Target, an FAD-binding FR-type domain-containing protein from unclassified Euryarchaeota (possibly one domain of it): MPEFTLTLREVREEATDTRTFAFDSEPRVVARPGQYLLVSLDAPGDPRRGSRSLSIASAPSDPGLLLTTRVRTASPFKRALDGLAVGDRIRAKGPLGRFYLPEGDAPAVLIAGGIGVTPFRAMVRASIDAGRRSPVSLITSDRTPDSIVFREEFDAWSVAHPWFTVTRTVTRPAESGAPWTGPVGRIDERRIGPALRAGAVLVAGPPSFADGMQALLASAGIPGDRVQIERFQGY

Starting nanobody, the binder: QVQLQESGGGLVQPGGSLRLSCAASGSIGGVDTMGWYRQAPGKQREPVAISLSGGDPAYAEPVKGRFTISRDNAQNKVYLQMNSLKPEDTAVYYCWLYNDRTPRSSWGQGTQVTVSS

Predicted complex (target, then binder):
């Protein structure tokens, strides 16, 4: 797997403790929505030797590669990542992975826990660019309202593109001062109705979230061969 | 980074009209996505009107037929014409631009619209 260089162009806040790092790659790398990179940083003392898998939030039409991730000061890797300055250069391998929205006209359902929404941003943006007309339903679960990632983009896209819907639940709204008038609690059988008619169901999130959704979908009678799961390990 | 400043808010009676204006500090001619959001007391911010490059404007269901988004690229301004205003339209209205070239959102500071008799 050949290595390549990422040059940091911009950093922006996405949500509480969550940032998007916008990179230019040399040579230019084009990732398929759903793919990820192995990113290497000089992070002395890191238990994973300064390397992590980071999902790509950008679609091919976006300028460069967008990597969106939770940032915390406890991890040497995350501290090194958060300490980068514009113009800094880092090493990466990839793109990797096969977590794809299937081609075709069948309805699809995307189920995200927290930062697991990242590959779905890339998929929805690419679907918009391709002129998709078949339904895509994004269903998300987040701890608090201020931890919801890409909230404004998804809301704008759902207004602008009738085939795309986003629905959200928040599990611990009281842990935030941000207002929330939407659903509260975990995703349950009442909220996965679109999956009953979908040709594809994609699940992304922390392992416990992904396992819970896999069990929920199975109990609802959704065939396993329609379900793809991407587990996001903690960093 | 483009800076945005809204104006045109105020107090208006039900059934009345207001035109909101958003002045941008830089060119908006290449901006793919722009829009207006609003936030009522105790509620989360929500989209109201979205303008896409190369497409028709889109509107949230509660405002369809009553609100019109437009832009003036020569003056770098974005507008929201609000007709047939209702008390439930009371909110702070925010101008929003998304620059696909630098994947950066820009927000205005907001302008208050109050619909009350």
């Amino acid at each position: 797997m050949p290595e390549f260089t990422l040059t940091l162009r911009e950093v922006r806040e996405e949500a509480t403790d969550t940032r998007t790092f916008a990179f230019d790659s040399e040579p230019r790398v084009v990732a398929r929505p759903g793919q990820y990179l192995l990113v290497s940083l000089d992070a002395p003392g890191d238990p994973r030797r300064g390397s992590r898998s980071l999902s790509i939030a950008s679609a091919p039409s976006d300028p460069g590669l967008l990597l969106t991730t939770r940032v915390r000061t406890a991890s040497p890797f995350k501290r090194a990542l958060d300490g980068l300055a514009v113009g800094d250069r880092i090493r990466a391998k990839g793109p990797l992975g096969r977590f794809y929205l299937p081609e075709g006209d069948a309805p699809a359902v995307l189920i995200a826990g927290g930062i697991g929404v990242t590959p779905f941003r890339a998929m929805v943006r690419a679907s918009i660019d391709a002129g998709r007309r078949s339904p895509v339903s994004l269903i998300t679960s987040d701890r608090t309202p201020d931890s919801i990632v890409f909230r404004e983009e998804f809301d704008a896209w759902s207004v602008a593109h009738p085939w795309f819907t986003v629905t959200r639940t928040v599990t611990r709204p009281a842990e935030s001062g941000a207002p929330w008038t939407g659903p509260v609690g975990r995703i349950d059988e009442r909220r996965i109705g679109p999956a009953l008619r979908a040709g594809a169901v994609l699940v992304a999130g922390p392992p416990s979230f992904a396992d819970g959704m896999q069990a929920l979908l199975a109990s609802a009678g959704i065939p396993g061969d329609r379900v793809q799961i991407e587990r996001f390990q903690g960093y | 980074q483009v800076q945005l400043q809204e104006s045109g808010g105020g107090l208006v009676q039900p059934g009345g009209s207001l035109r909101l204006s958003c002045a941008a500090s830089g060119s908006i001619g290449g901006v793919d996505t722009m829009g207006w959001y609003r936030q009522a007391p105790g509620k989360q911010r929500e989209p109201v009107a979205i303008s896409l490059s190369g497409g028709d404007p889109a509107y949230a269901e509660p405002v369809k037929g009553r609100f019109t988004i437009s832009r003036d690229n020569a003056q770098n301004k974005v507008y929201l014409q609000m007709n047939s205003l209702k008390p439930e339209d009371t909110a702070v209205y925010y101008c929003w631009l998304y620059n696909d070239r630098t994947p950066r959102s820009s927000w205005g500071q907001g302008t208050q619209v109050t619909v009350s008799s």

The target site included helical residues R121, R125 and a stretch from R151 to A160, strand residues E10, R12 and L66, and loop residues D62, P63 and P179 to G182. Both chains are numbered sequentially, without an antibody scheme.

All structures and outcomes here were computed, and none was checked by experiment. Each trial made swaps in the template, meaning the best binder up to that point.

## Trial 1: R104Y/S105D

In CDR3, R104 formed a salt bridge with target E10, while S105 grazed target R12. The variant's predicted grip was far looser than before. It could not be placed reliably on the target. Losing the bridge and adding an acid near target E10 may both have hurt.

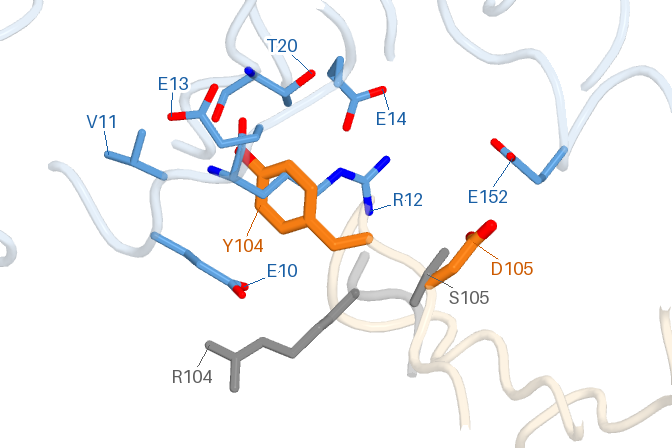
R104Y/S105D overlaid on the template's pose near target E10 and R12, with old side chains gray, new ones orange and target residues blue. Each close-up shows one of several predicted models, with close polar atoms joined by dashes; some don't hold up in repeat predictions, and the text doesn't count them.

## Trial 2: L52T/D100E

L52 in CDR2 rested against target A160, and D100 in CDR3 bridged to target R125. In this model, the pair left the binder better at binding, and it became the template. T52 had no stable contact, E100 only brushed target P63 and R125, and binder A58 lost touch with target A160. These losses did not explain the gain.

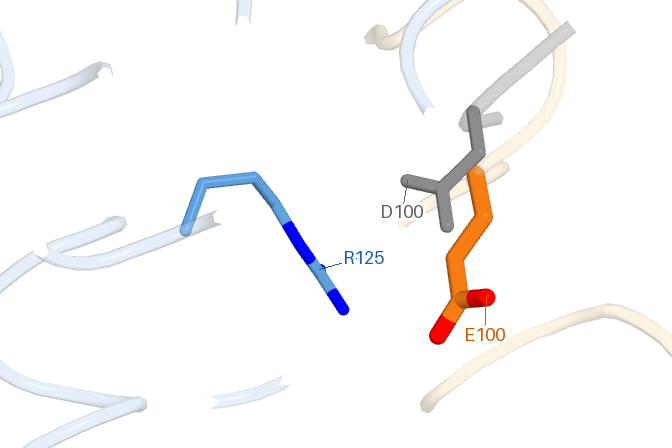
D100E beside target R125.

## Trial 3: A58G

A58 in CDR2 leaned on target V159. The predicted effect on binding was strongly favorable, and A58G was kept. G58 only skimmed target V159 and A160, but binder I50 now reached target A160. Removing the methyl may have let the helix settle closer against that isoleucine.

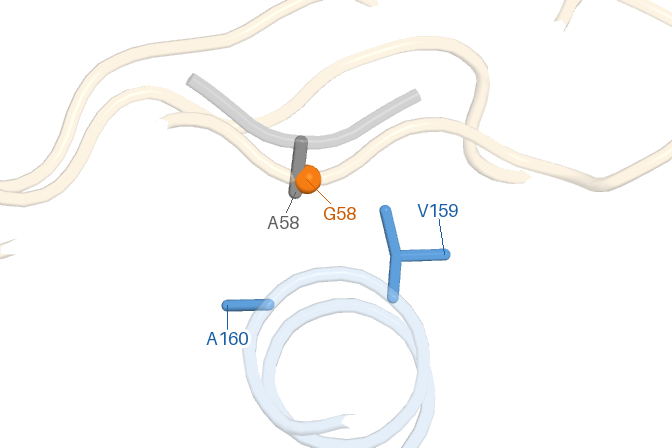
A58G beside target V159 and A160.

## Trial 4: I50D

I50 in CDR2 covered target A156, V159 and A160. The variant was expected to bind far less avidly than the template. No dependable pose emerged, probably because a carboxylate pressed against this nonpolar patch would shed water without finding a partner.

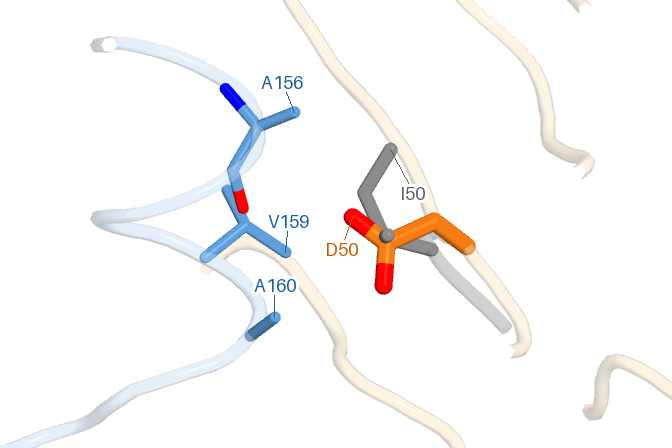
I50D overlaid on the template's pose at target A156, V159 and A160.

## Trial 5: Y59F/R104K

Y59 in CDR2 lightly touched target V159, and R104 paired with target E10. With both swaps made, the modelled binder gripped far more loosely. F59 and K104 preserved those contacts, though framework Q44 stopped packing against target W180. Lysine may be a poor substitute for arginine's broad, flat head, but neither swap was tested alone.

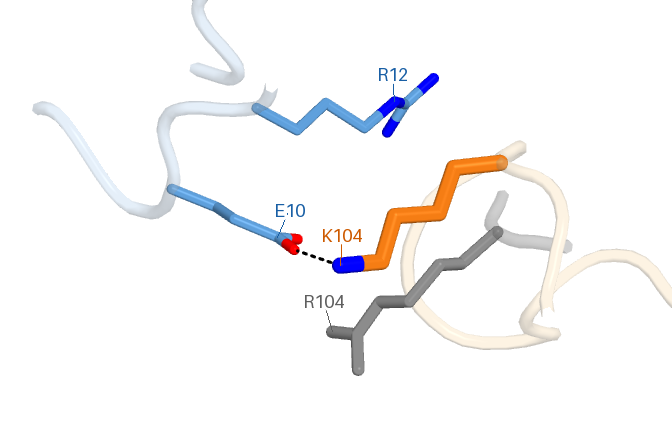
R104K beside target E10 and R12.

## Trial 6: P103T

P103 in CDR3 lay against target L66 and hydrogen-bonded through its backbone to target R12. The variant's predicted grip was tighter, so it became the template. T103 also hydrogen-bonded to target R12, which gained a backbone hydrogen bond from binder T102 and packing from binder R104. Replacing rigid proline with a small polar residue plausibly let the loop fit around that arginine.

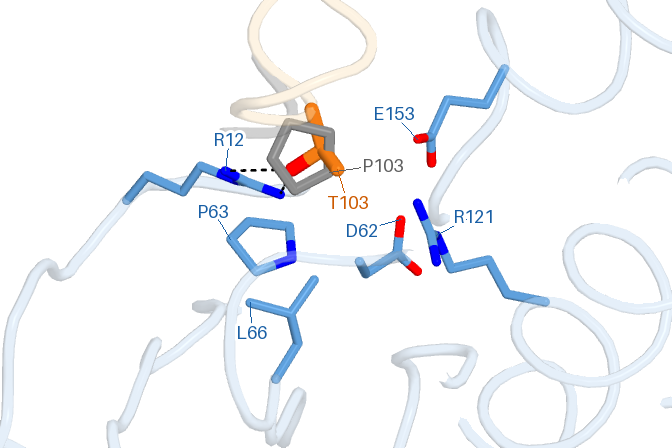
P103T among target R12, D62, P63 and L66.

## Trial 7: E100D

E100 made only glancing contact with target R125. In this model, the swap left binding about the same, and the template stayed. D100 grazed target D62 and R125. Binder T103 picked up target D62, while binder T102 and R104 lost their hydrogen bond and packing, respectively, with target R12. The acid's length seemed unimportant, which hinted that L52T mattered more in trial 2.

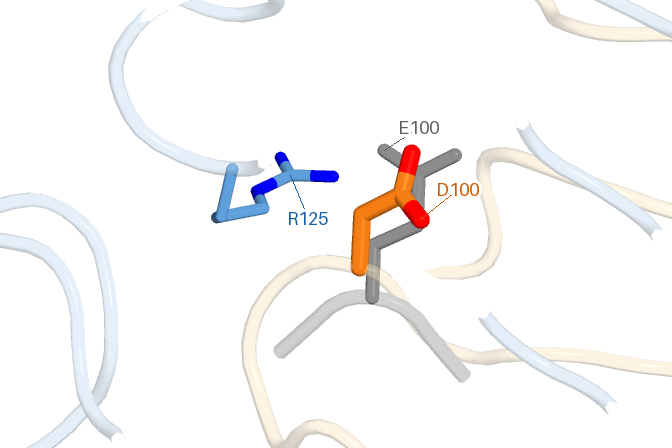
E100D beside target R125.

## Trial 8: R104T

R104 bridged to target E10 and packed against both it and target R12, despite sharing the latter's charge. The predicted effect was detrimental, and the swap was dropped. T104 kept only the packing with target R12, while binder T103 gained target D62 and L66. The missing salt bridge apparently outweighed any relief from repulsion.

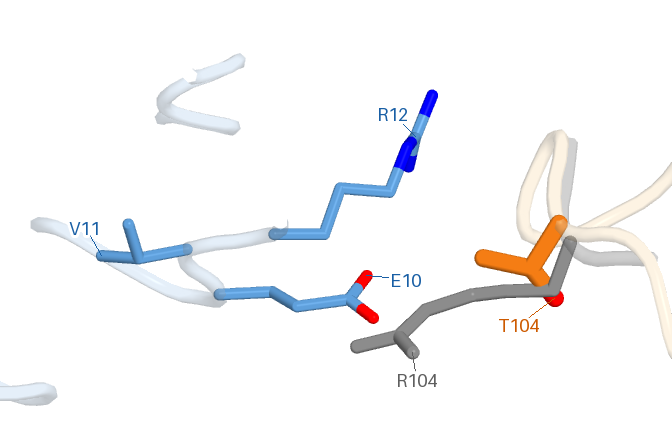
R104T beside target E10, V11 and R12.

## Trial 9: T103V

T103 hydrogen-bonded to target R12. The variant was expected to bind less avidly than the template. V103 packed against target D62, P63 and L66 but lost that bond. Since valine is nearly threonine's shape, the hydroxyl was probably worth more than the extra packing.

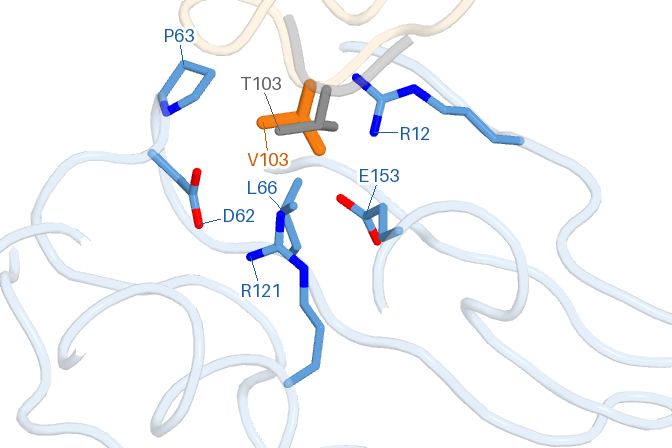
T103V among target R12, D62, P63 and L66.

## Trial 10: Y59M

Y59 sat at the fringe, just brushing target V159. With methionine there, the modelled binder gripped about as tightly, and the template was unchanged. M59 made the same faint contact, suggesting that the ring contributed little and that R104K was the likelier problem in trial 5.

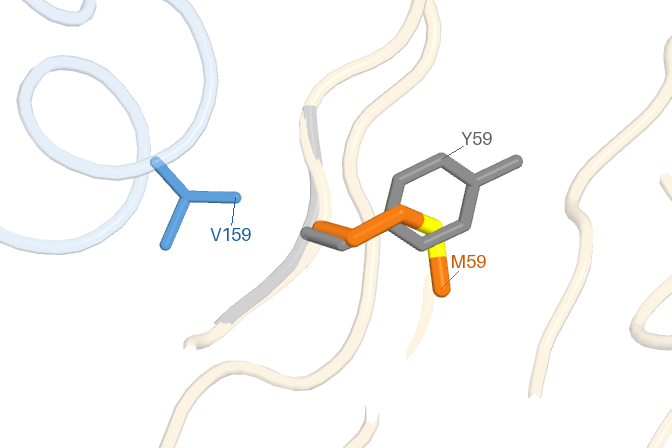
Y59M beside target V159.

## Trial 11: G58K/R104S

G58 skimmed target V159 and A160, and R104 engaged target E10 and R12. The variant's predicted grip was far looser. K58 packed against the same helix residues, but S104 found no lasting partner, and CDR3's W96 came off target E152. New contacts from binder Q44 to target P179 and from binder T103 to target D62 and L66 did not compensate. Crowding at 58 and the lost bridge could both have contributed.

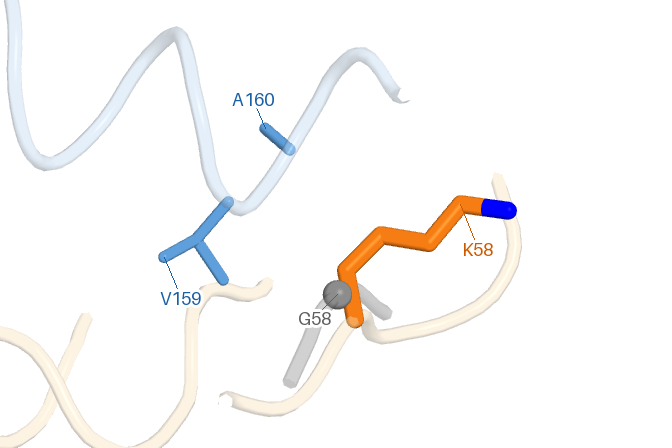
G58K beside target V159 and A160.

## Trial 12: S53A

S53 in CDR2 had no consistent target contact. In this model, the swap left the binder no better or worse at binding, and it was not kept. A53 made no stable contact either, so the hydroxyl presumably had no interface role.

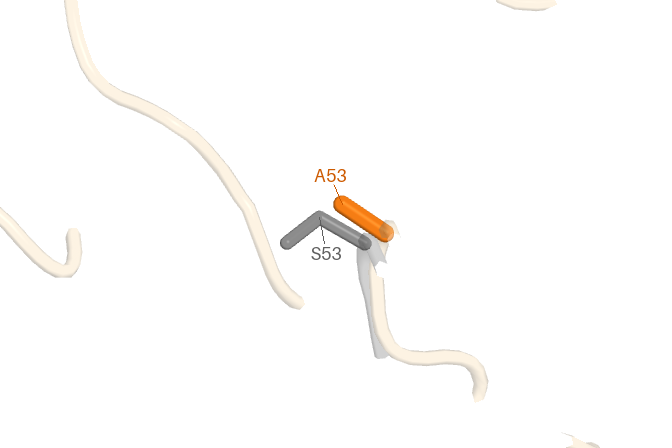
S53A, with no target residue near enough to draw.

## Trial 13: Y98N/T103D

Y98 in CDR3 hydrogen-bonded to target R121 and E153 and packed against the latter, while T103 bonded to target R12. The predicted effect was severely detrimental. No trustworthy pose was found. Asparagine may have been too short to replace tyrosine, and aspartate may have been repelled by target D62.

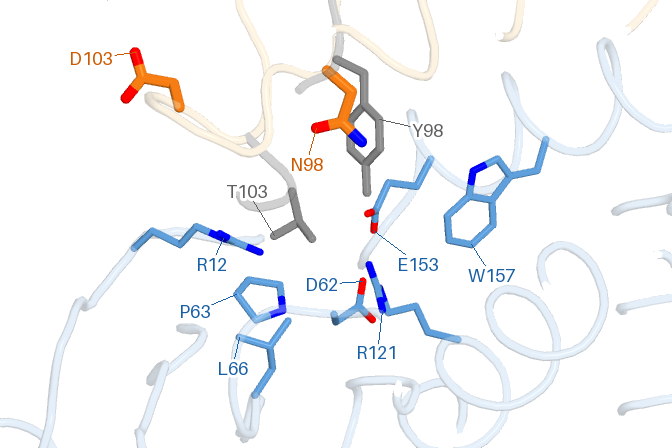
Y98N/T103D overlaid on the template's pose near target R12, D62, R121 and E153.

## Trial 14: Y98R/T103I

Again, Y98 linked target R121 and E153, and T103 held target R12. The variant was expected to bind less avidly than the template. R98 bridged to target E153 but put positive charge beside target R121. I103 traded the hydrogen bond for packing on target D62 and P63. Binder R104 moved off target R12, and framework K43 gained target T181. Either the repulsion or the lost hydroxyl could have been responsible.

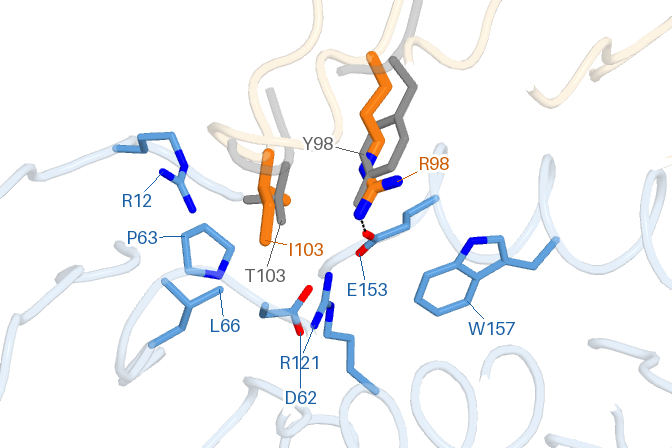
Y98R/T103I among target R12, D62, P63, R121 and E153.

## Trial 15: T103K

T103's partner was still target R12. With lysine in its place, the modelled binder gripped far more loosely. K103 bridged to target D62 and bonded through its backbone to target R12, but approached the positive target R125. Binder T102 lost its bond to target R12, and binder W96 left target E152. The long, charged side chain probably unsettled the loop.

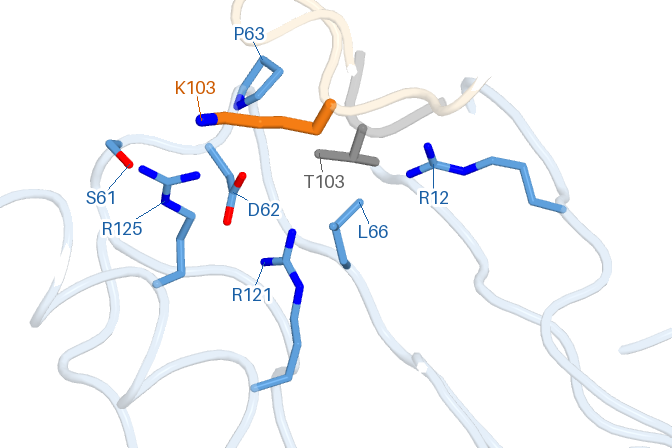
T103K among target R12, D62 and R125.

## The resulting design

The best design carried L52T/A58G/D100E/P103T and was predicted to bind far better than the start, with a confidently modelled interface.

Final sequence: QVQLQESGGGLVQPGGSLRLSCAASGSIGGVDTMGWYRQAPGKQREPVAISTSGGDPGYAEPVKGRFTISRDNAQNKVYLQMNSLKPEDTAVYYCWLYNERTTRSSWGQGTQVTVSS

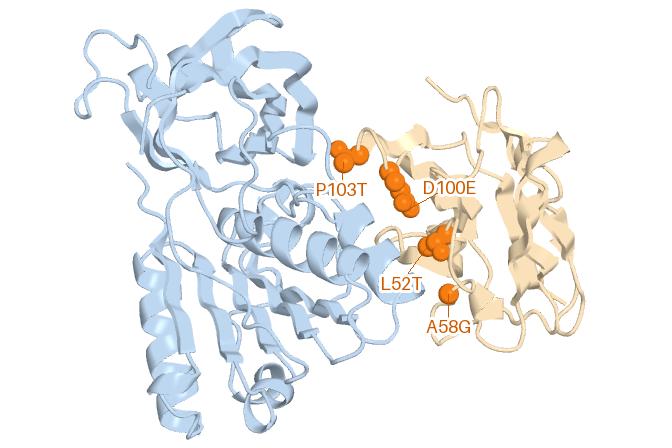
The final complex, with the target pale blue, the binder pale orange and changed side chains as orange spheres.

The predictions favored a hydrophobic binder residue at 50, as isoleucine was against target A156, V159 and A160, with glycine at 58 leaving room. In CDR3 they favored a small hydroxyl side chain at 103 for target R12 and arginine at 104 for target E10. Tyrosine at 98 suited the oppositely charged target R121 and E153, although it was never swapped alone.

The rest of the interface went untested: binder Y37, W96 and W107 met target E152, binder P47 met target D155 and V159, and binder Q44 met target R151, W180 and T181. Binder positions 53, 59 and 100 tolerated the single swaps tried. The predictions argued against an acid at 50, nonpolar or charged replacements for threonine at 103, and giving up arginine at 104.